# Interface edits in an antibody Fv against NifW

The target is the nitrogenase-stabilizing/protective protein NifW from Exiguobacterium.

Target sequence: MDKSYFEGHEALIADVYRSFTRQFHALPTHRRTKRQLRNLAFSVIRQARPTYEERTVLYAYFAEFFRAVEEGQDEEIAFYKQIAQ

Starting Fv, with each chain numbered sequentially: VH: QVQLVESGGGVVRPGRSLRLSCAASGFTSATATDNWVRQAPGKGLEWVAHIEIFFGSIYYRDSVKGRFTISRDDSKNTLYLQMNSLRTEDTAVYYCARRRNLFSYASSGEKLPEVWGLGTTVTVSS VL: DIVMTQSPLSLSVTPGEPASISCRSSQSLLNDDGEIFLDWYLQKPGHSPQLLIYLASNRASGVPDRFSGSGSGTEYTLKISRVEAEDVGVYYCMQNYGLAYTFGQGTKLEIK

Here is the predicted structure of the unmutated complex.
Amino acid sequence: MDKSYFEGHEALIADVYRSFTRQFHALPTHRRTKRQLRNLAFSVIRQARPTYEERTVLYAYFAEFFRAVEEGQDEEIAFYKQIAQ
Amino acid sequence: QVQLVESGGGVVRPGRSLRLSCAASGFTSATATDNWVRQAPGKGLEWVAHIEIFFGSIYYRDSVKGRFTISRDDSKNTLYLQMNSLRTEDTAVYYCARRRNLFSYASSGEKLPEVWGLGTTVTVSS
Amino acid sequence: DIVMTQSPLSLSVTPGEPASISCRSSQSLLNDDGEIFLDWYLQKPGHSPQLLIYLASNRASGVPDRFSGSGSGTEYTLKISRVEAEDVGVYYCMQNYGLAYTFGQGTKLEIK
Repeated sequence: MDKSYFEGHEALIADVYRSFTRQFHALPTHRRTKRQLRNLAFSVIRQARPTYEERTVLYAYFAEFFRAVEEGQDEEIAFYKQIAQ
Repeated sequence: QVQLVESGGGVVRPGRSLRLSCAASGFTSATATDNWVRQAPGKGLEWVAHIEIFFGSIYYRDSVKGRFTISRDDSKNTLYLQMNSLRTEDTAVYYCARRRNLFSYASSGEKLPEVWGLGTTVTVSS
Repeated sequence: DIVMTQSPLSLSVTPGEPASISCRSSQSLLNDDGEIFLDWYLQKPGHSPQLLIYLASNRASGVPDRFSGSGSGTEYTLKISRVEAEDVGVYYCMQNYGLAYTFGQGTKLEIK
């Protein structure tokens, strides 16, 4: 993924990521699976009522973030978390 | 290769405080979960608290909630347990453990090994 | 909290013979994806605990294949096909299904 793809969208990503993180903290361990995290991301994105372009960017962000987490790519994880600060 | 070293144990009177540290060396993963687990003399294992490194989610066993605070200093790769209002029933060997986030194994083919420290002894008496 | 109950609490085994340890949970540890949030640990005398089995049936790295885990729902079993002297210690099951993790009481394994 070209990391410049998210430039200009940092505030949007940060707002949605914050909502996602808040809801993640309420999940028990058995709901912290790959499928459940993706479902949570879809739900949080939908609740933000994004425009078409915004939704496309948010989907791309979470897809790349979850891939980096799943593969244990610590430098990429740090990059995506920094975008969402 | 990863090693965890606990410190900060000691002998204190009830009502006092101690701060435990767990310094990690070697490879670090942002997807791990750091735990404090204790074992009273001659007793079984008892989970105390954990902090999920990925999102910073924190959970405590009920008997320590409000008295103990788990935290991390990511720049030092160090886990902490601040123990306030200590009671005699808190007497135990305290282990830190870095447990893998099993979610992250599914695609990489690589595994973060689970690692435990050697423990630090906390004695709360008289 | 989810209560984890082990049986037996102690067993004595002749070297080379099998051993079996049971663990029962007060509620199901199975999630909607079929994953089972039950781990097994061994604490050898004088040592820290070490992970043996994760997600009910997966051996941790470096664990001999004489160790196996099985079970579903609320009933779980750790089996050792041929006990060796190095297997002595206390075995614990642990659930990490909930927000609060809990261990069983432990099963002490000794050599006859």

All structures and effects described here come from computation, and none has been measured in an experiment.

## Light Y97H

In the starting design, the first incumbent, light Y97 lies against target H30 and hydrogen-bonds to it, while its backbone pairs with that of target T29 and H30. The histidine mutant ranks lower. It cannot be placed reliably on the target, so its contacts are unknown; the smaller, more polar ring may cover H30 less well.

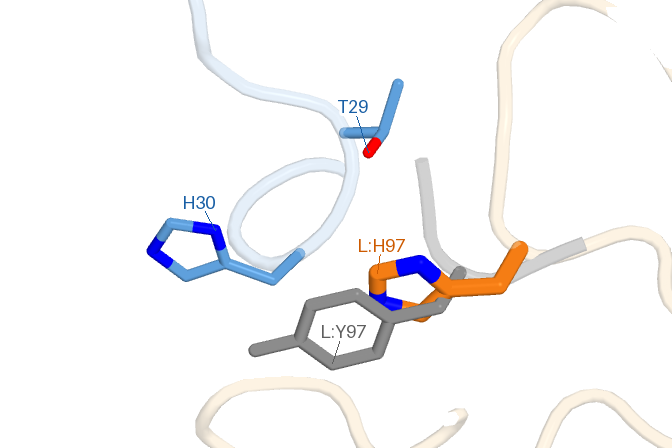
Light Y97H beside target T29 and H30, with the old side chain in gray, the new one in orange and target residues in blue. Throughout, dashed lines are the polar contacts of just the one model drawn; the description keeps to bonds found in a majority of the models.

## Light F37Y

Light F37 rests against target T29 and H30, and this edit adds a hydroxyl to its ring. Computed binding goes down sharply. No dependable bound structure emerges, but a plausible explanation is that the site has neither room nor a partner for the hydroxyl.

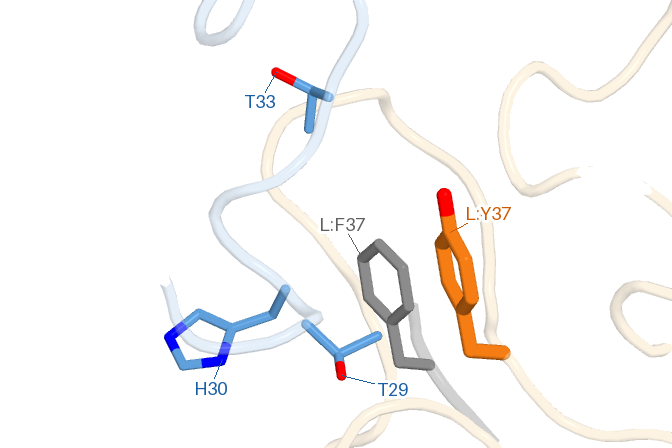
Light F37Y with target T29, H30 and T33.

## Heavy S29N + S104Y

Heavy S29 only grazes target D74, and heavy S104 has no consistent contact. The double mutant ranks level with the incumbent and is not kept. Heavy N29 stays peripheral, while Y104 reaches target V69. Light D33 meanwhile stops packing against target R35, so the changes may offset each other.

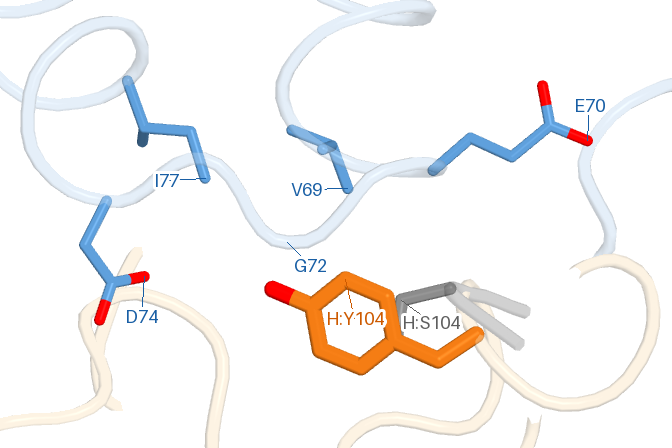
Heavy S104Y near target V69, E70, D74 and I77.

## Light D33E + N96L

Light D33 hydrogen-bonds to target T33 and lies against target R35 in a salt bridge; light N96 bonds to target T29 through its backbone. Predicted affinity is essentially unchanged, and the incumbent stays. Both new residues preserve these contacts, and heavy L102 now touches T29. The tolerance probably arises because glutamate keeps the charge and the backbone bond does not require asparagine.

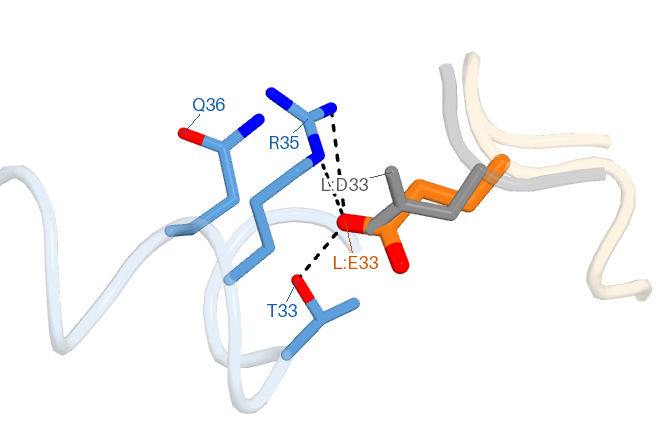
Light D33E with target T33, R35 and Q36.

## Light D33R

This edit reverses the charge of light D33, the partner of target T33 and R35. The result is a large predicted loss. The mutant has no well-defined binding geometry, and repulsion between the new arginine and target R35 is the likely cause.

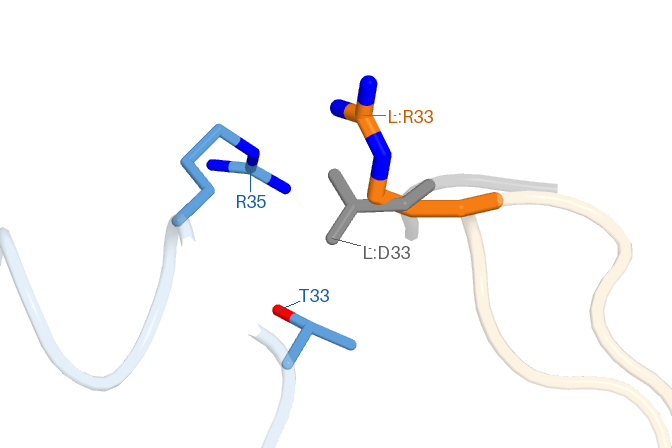
Light D33R with target T33 and R35.

## Heavy T31F + S104H + light D33E + Y97N

Heavy T31 contacts target V69, while heavy S104 has no regular partner. Light D33 engages target T33 and R35, and light Y97 holds target T29 and H30. Together the edits are expected to reduce affinity greatly, and the modelled complex is too uncertain to read. Removing the ring at light 97 or crowding V69 could be responsible, but neither effect is isolated.

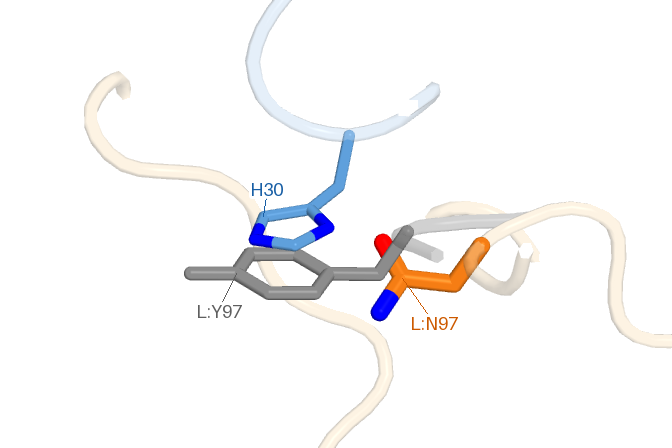
Light Y97N beside target H30.

## Heavy T28H + S107N + light E35Y + Y97P

Heavy T28 skims target D74, heavy S107 skims target K34 and E70, and light E35 just reaches target T33. Light Y97 is closely engaged with target T29 and H30. This mutant ranks far lower, with no trustworthy placement. Proline is the main suspect because it removes the aromatic ring and constrains a hydrogen-bonding backbone, although the other edits may contribute.

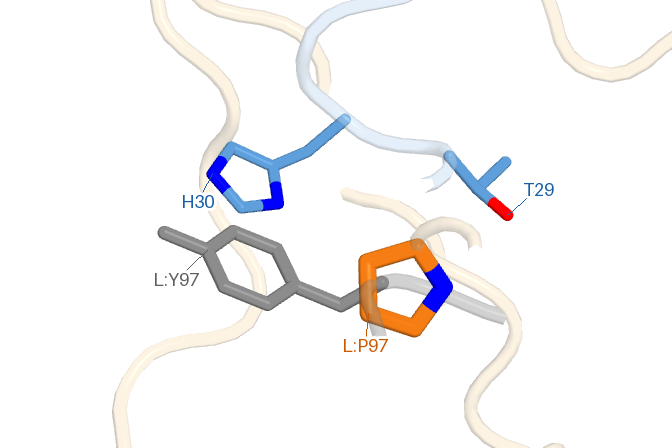
Light Y97P, laid onto the incumbent's pose, with target T29 and H30.

## Light Y97F

Here light Y97, which packs and hydrogen-bonds at target H30, loses only its hydroxyl. Computed binding holds steady, and tyrosine is retained. Light F97 forms fewer hydrogen bonds but keeps the packing and a backbone bond to H30. Alongside the histidine mutant, this suggests that a six-membered aromatic ring matters more than the hydroxyl.

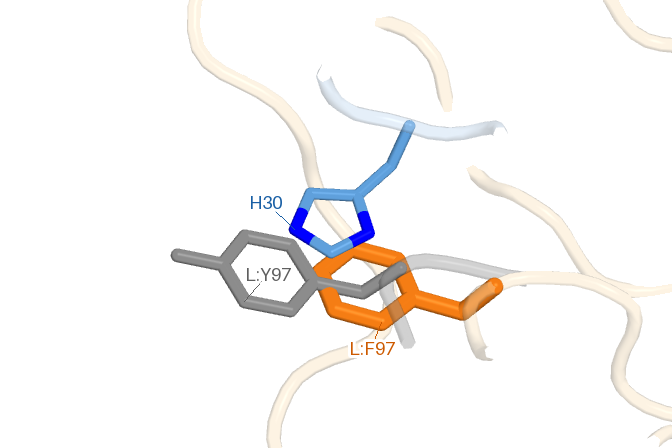
Light Y97F beside target H30.

## Heavy Y59D + light N31H

Heavy Y59 hydrogen-bonds to target R32 and the backbone of target H25. Light N31 sits against target H30 and bonds to its backbone. Replacing both is expected to hurt badly, and the new contacts cannot be assigned. Aspartate may be too short to stand in for tyrosine, or histidine may fit poorly beside H30.

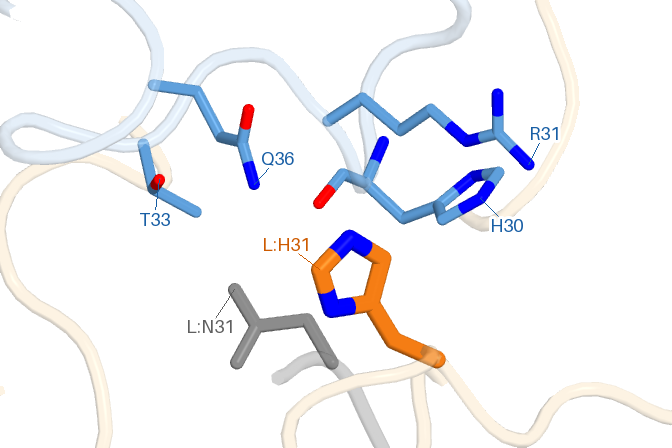
Light N31H with target H30, R31, T33 and Q36.

## Heavy G56R + S57M + Y59D + F103K

Heavy G56 brushes target H25, heavy S57 and Y59 hydrogen-bond to it, and Y59 also bonds to target R32. Heavy F103 covers target L37 and V69. A large predicted loss follows, without a credible bound arrangement. Putting a charge against nonpolar side chains is probably costly, but that cannot be separated from the changes around H25.

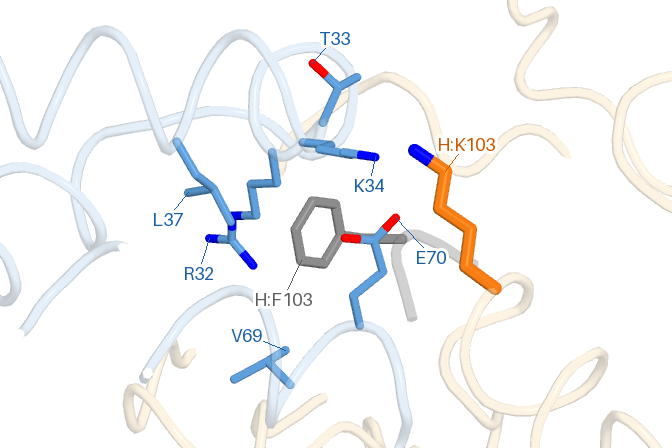
Heavy F103K, laid onto the incumbent's pose, with target R32, T33, K34, L37, V69 and E70.

## Light E35N

Light E35 makes only glancing contact with target T33. The edit is predicted to be neutral and is not carried forward. Light N35 has no persistent contact, suggesting that the charge at this edge position contributes little.

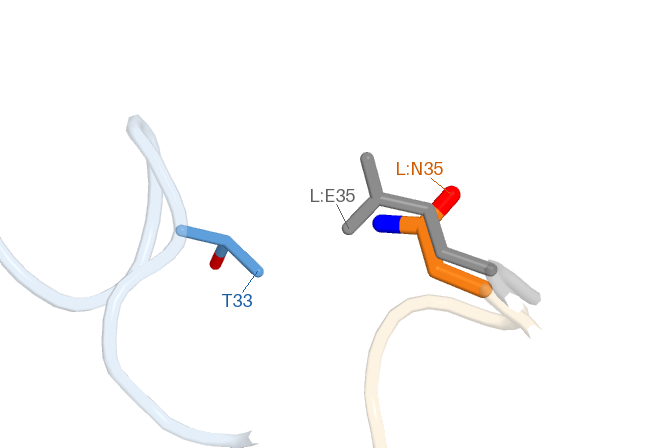
Light E35N near target T33.

## Heavy A30S + F103Y

Heavy A30 lies just within reach of target D74 and I77, and heavy F103 rests on target L37 and V69. The pair is expected to enhance affinity, and this mutant becomes the incumbent.

Heavy S30 now hydrogen-bonds to D74, while Y103 keeps the old packing and extends it to target F24, R32 and T33. Heavy S57 switches its hydrogen bond from target H25 to R32, and heavy Y59 loses its bonds to both. Heavy L102 gains contact with target T33, and light D33 bonds to target Q36. Either new hydroxyl could explain the gain, since both lie near polar target groups.

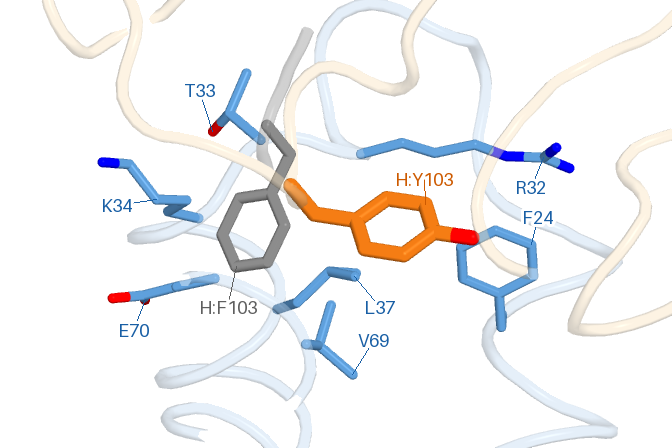
Heavy F103Y among target F24, R32, T33, K34, L37 and V69.

## Heavy F54L

In the new incumbent, heavy F54 leans on target F65, I77 and K81, with a backbone hydrogen bond to K81. With leucine, computed binding goes up markedly, and the edit is kept.

Heavy L54 retains the F65 and K81 interactions and trades I77 for target V69. Heavy S30 adds a backbone bond to target D74, while light D33 loses its bond to target Q36 and light F37 its contact with target T33. The smaller, branched side chain probably fits this hydrophobic patch better and may let the neighboring loop settle closer.

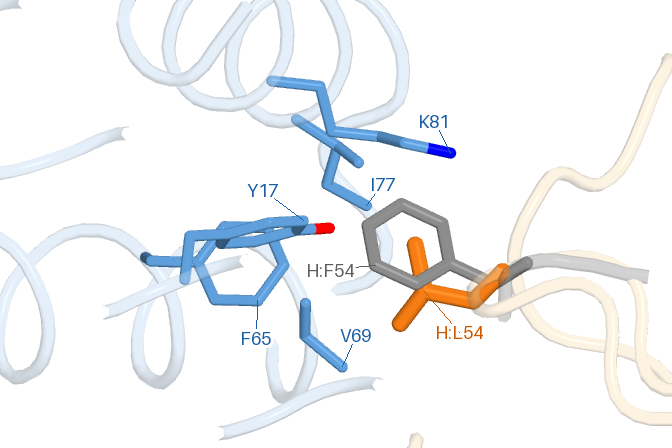
Heavy F54L with target Y17, F65, V69, I77 and K81.

## Heavy S30G + G56S + Y103A + light L99V

Heavy S30 bonds to target D74, heavy G56 grazes target H25, and heavy Y103 spans target F24, R32, T33, K34, L37 and V69. Light L99 contacts target P28. The mutant ranks much lower than the incumbent.

Heavy A103 has no lasting contact, G30 keeps only the backbone bond, and S56 remains marginal, as light V99 now is. Heavy S57 and Y59 return to their starting hydrogen bonds, and heavy L54 and L102 lose some packing. Emptying the tyrosine site is probably the largest cost, though the edit is not tested alone.

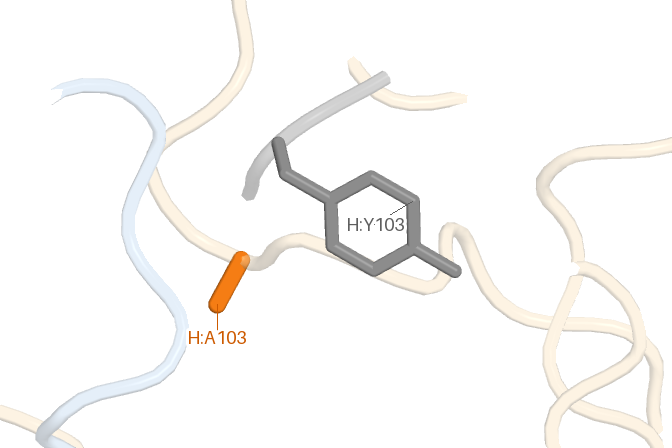
Heavy Y103A, with the incumbent laid onto the mutant's pose and no target residue close enough to draw.

## Heavy L102Y + Y103W + S104A + light Y97F

Heavy L102 touches target T33, heavy Y103 fills the site around target F24, L37 and V69, and heavy S104 skirts V69 and E70. Light Y97 engages target H30. Predicted affinity shows no clear change, so the incumbent stands.

Heavy W103 reaches the same residues as tyrosine, and light F97 still covers H30. Heavy Y102 disengages, heavy A104 stays peripheral, and light D33 gains a bond to target T33. Heavy 103 thus appears to accommodate a larger aromatic ring.

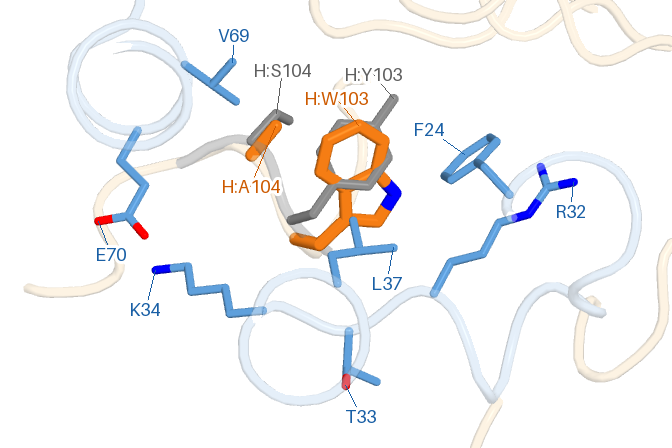
Heavy Y103W + S104A with target F24, R32, T33, K34, L37, V69 and E70.

## Heavy S104A

Heavy S104, in faint contact with target V69 and E70, is now edited alone. The mutant ranks about the same and is not adopted. Alanine is equally marginal, so the hydroxyl seems dispensable. Elsewhere, light D33 gains packing against target R35 and heavy L54 loses it against target K81.

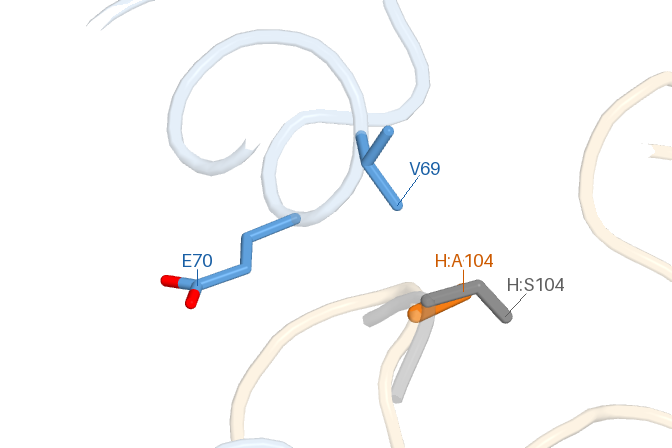
Heavy S104A near target V69 and E70.

## Heavy E52D + S104A + A106S + light D33E

Heavy E52 lies against target F24. Heavy S104 just reaches target V69 and E70, and heavy A106 just reaches target K34 and E70. Light D33 forms a salt bridge with target R35. The combination gives a predicted gain and replaces the incumbent.

Light E33 hydrogen-bonds to target T33 and packs against T33 and R35, although the salt bridge is absent. The edited heavy residues keep their previous contacts, and heavy L102 leaves T33. The longer glutamate may help, but D33E was part of a neutral pair earlier and S104A was neutral alone. The contacts therefore do not establish which edit is responsible.

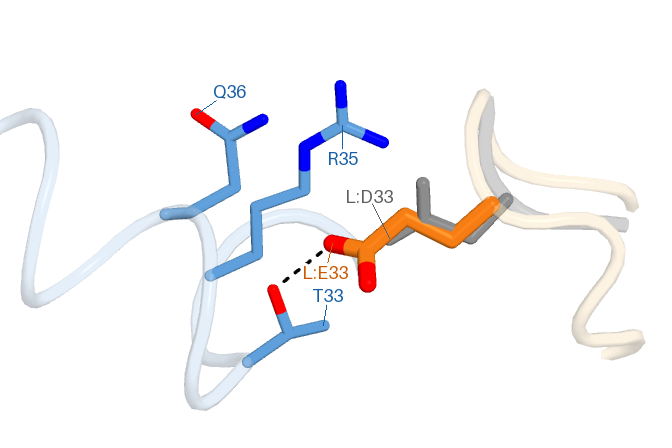
Light D33E beside target T33, R35 and Q36.

## Light F37N

The ring of light F37, which contacts target T29 and H30, is exchanged for a small amide. This is expected to reduce affinity substantially, and the incumbent is kept. Light N37 touches only H30, and light N96 loses its backbone bond to T29. Heavy F55 also loses target Y17, and heavy S57 its bond to target R32. Together with F37Y, this suggests that both the size and the nonpolar character of phenylalanine help seat the target.

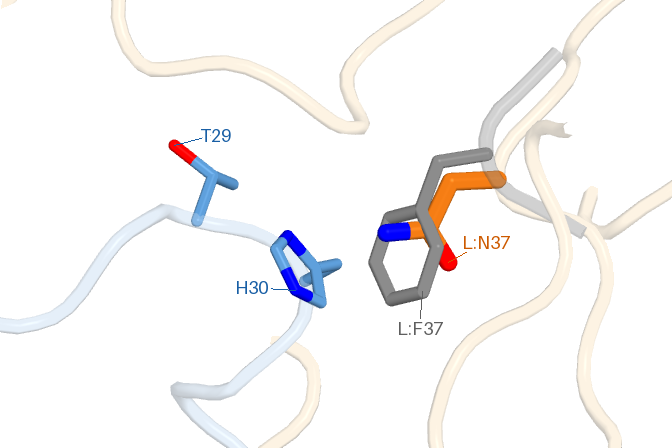
Light F37N with target T29 and H30.

## Heavy A30S + E52D + F54L + F103Y + S104A + A106S + light D33E

These accumulated edits define the best design overall. It ranks far higher than the start, and its interface is predicted with confidence.

Final sequence: VH: QVQLVESGGGVVRPGRSLRLSCAASGFTSSTATDNWVRQAPGKGLEWVAHIDILFGSIYYRDSVKGRFTISRDDSKNTLYLQMNSLRTEDTAVYYCARRRNLYAYSSSGEKLPEVWGLGTTVTVSS VL: DIVMTQSPLSLSVTPGEPASISCRSSQSLLNDEGEIFLDWYLQKPGHSPQLLIYLASNRASGVPDRFSGSGSGTEYTLKISRVEAEDVGVYYCMQNYGLAYTFGQGTKLEIK

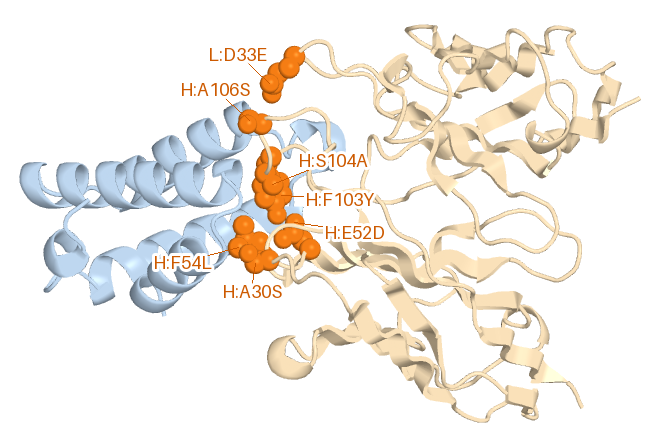
The whole final complex, with the target in pale blue, the binder in pale orange and side chains that differ from the start as orange spheres.

## What the predictions favor against NifW

The predictions favor a heavy chain that covers the target's hydrophobic surface with side chains of matching shape. Leucine is preferred to phenylalanine at heavy 54, against target F65 and V69, and is the only predicted gain traced to a single edit. Heavy 103 suits a large aromatic residue, tyrosine or apparently tryptophan, among target F24, R32, T33, L37 and V69. Heavy F55 covers target Y17, F20, F24 and F65, although no alternative is tested. Around this core, serines at heavy 30 and 57 supply hydrogen bonds to target D74 and R32.

On the light chain, the models favor enclosing target T29 and H30 with phenylalanine at 37, tyrosine or phenylalanine at 97, and hydrogen bonds from light N31 and the backbone of light 96 to 98. Light 33 is best kept acidic beside target T33 and R35. The peripheral positions heavy 29, heavy 104 and light 35 appear more permissive.

The clearest changes to avoid are arginine at light 33, tyrosine or asparagine at light 37, and histidine at light 97. Evidence from combined edits also argues, less directly, against alanine or lysine at heavy 103, aspartate at heavy 59, and asparagine or proline at light 97.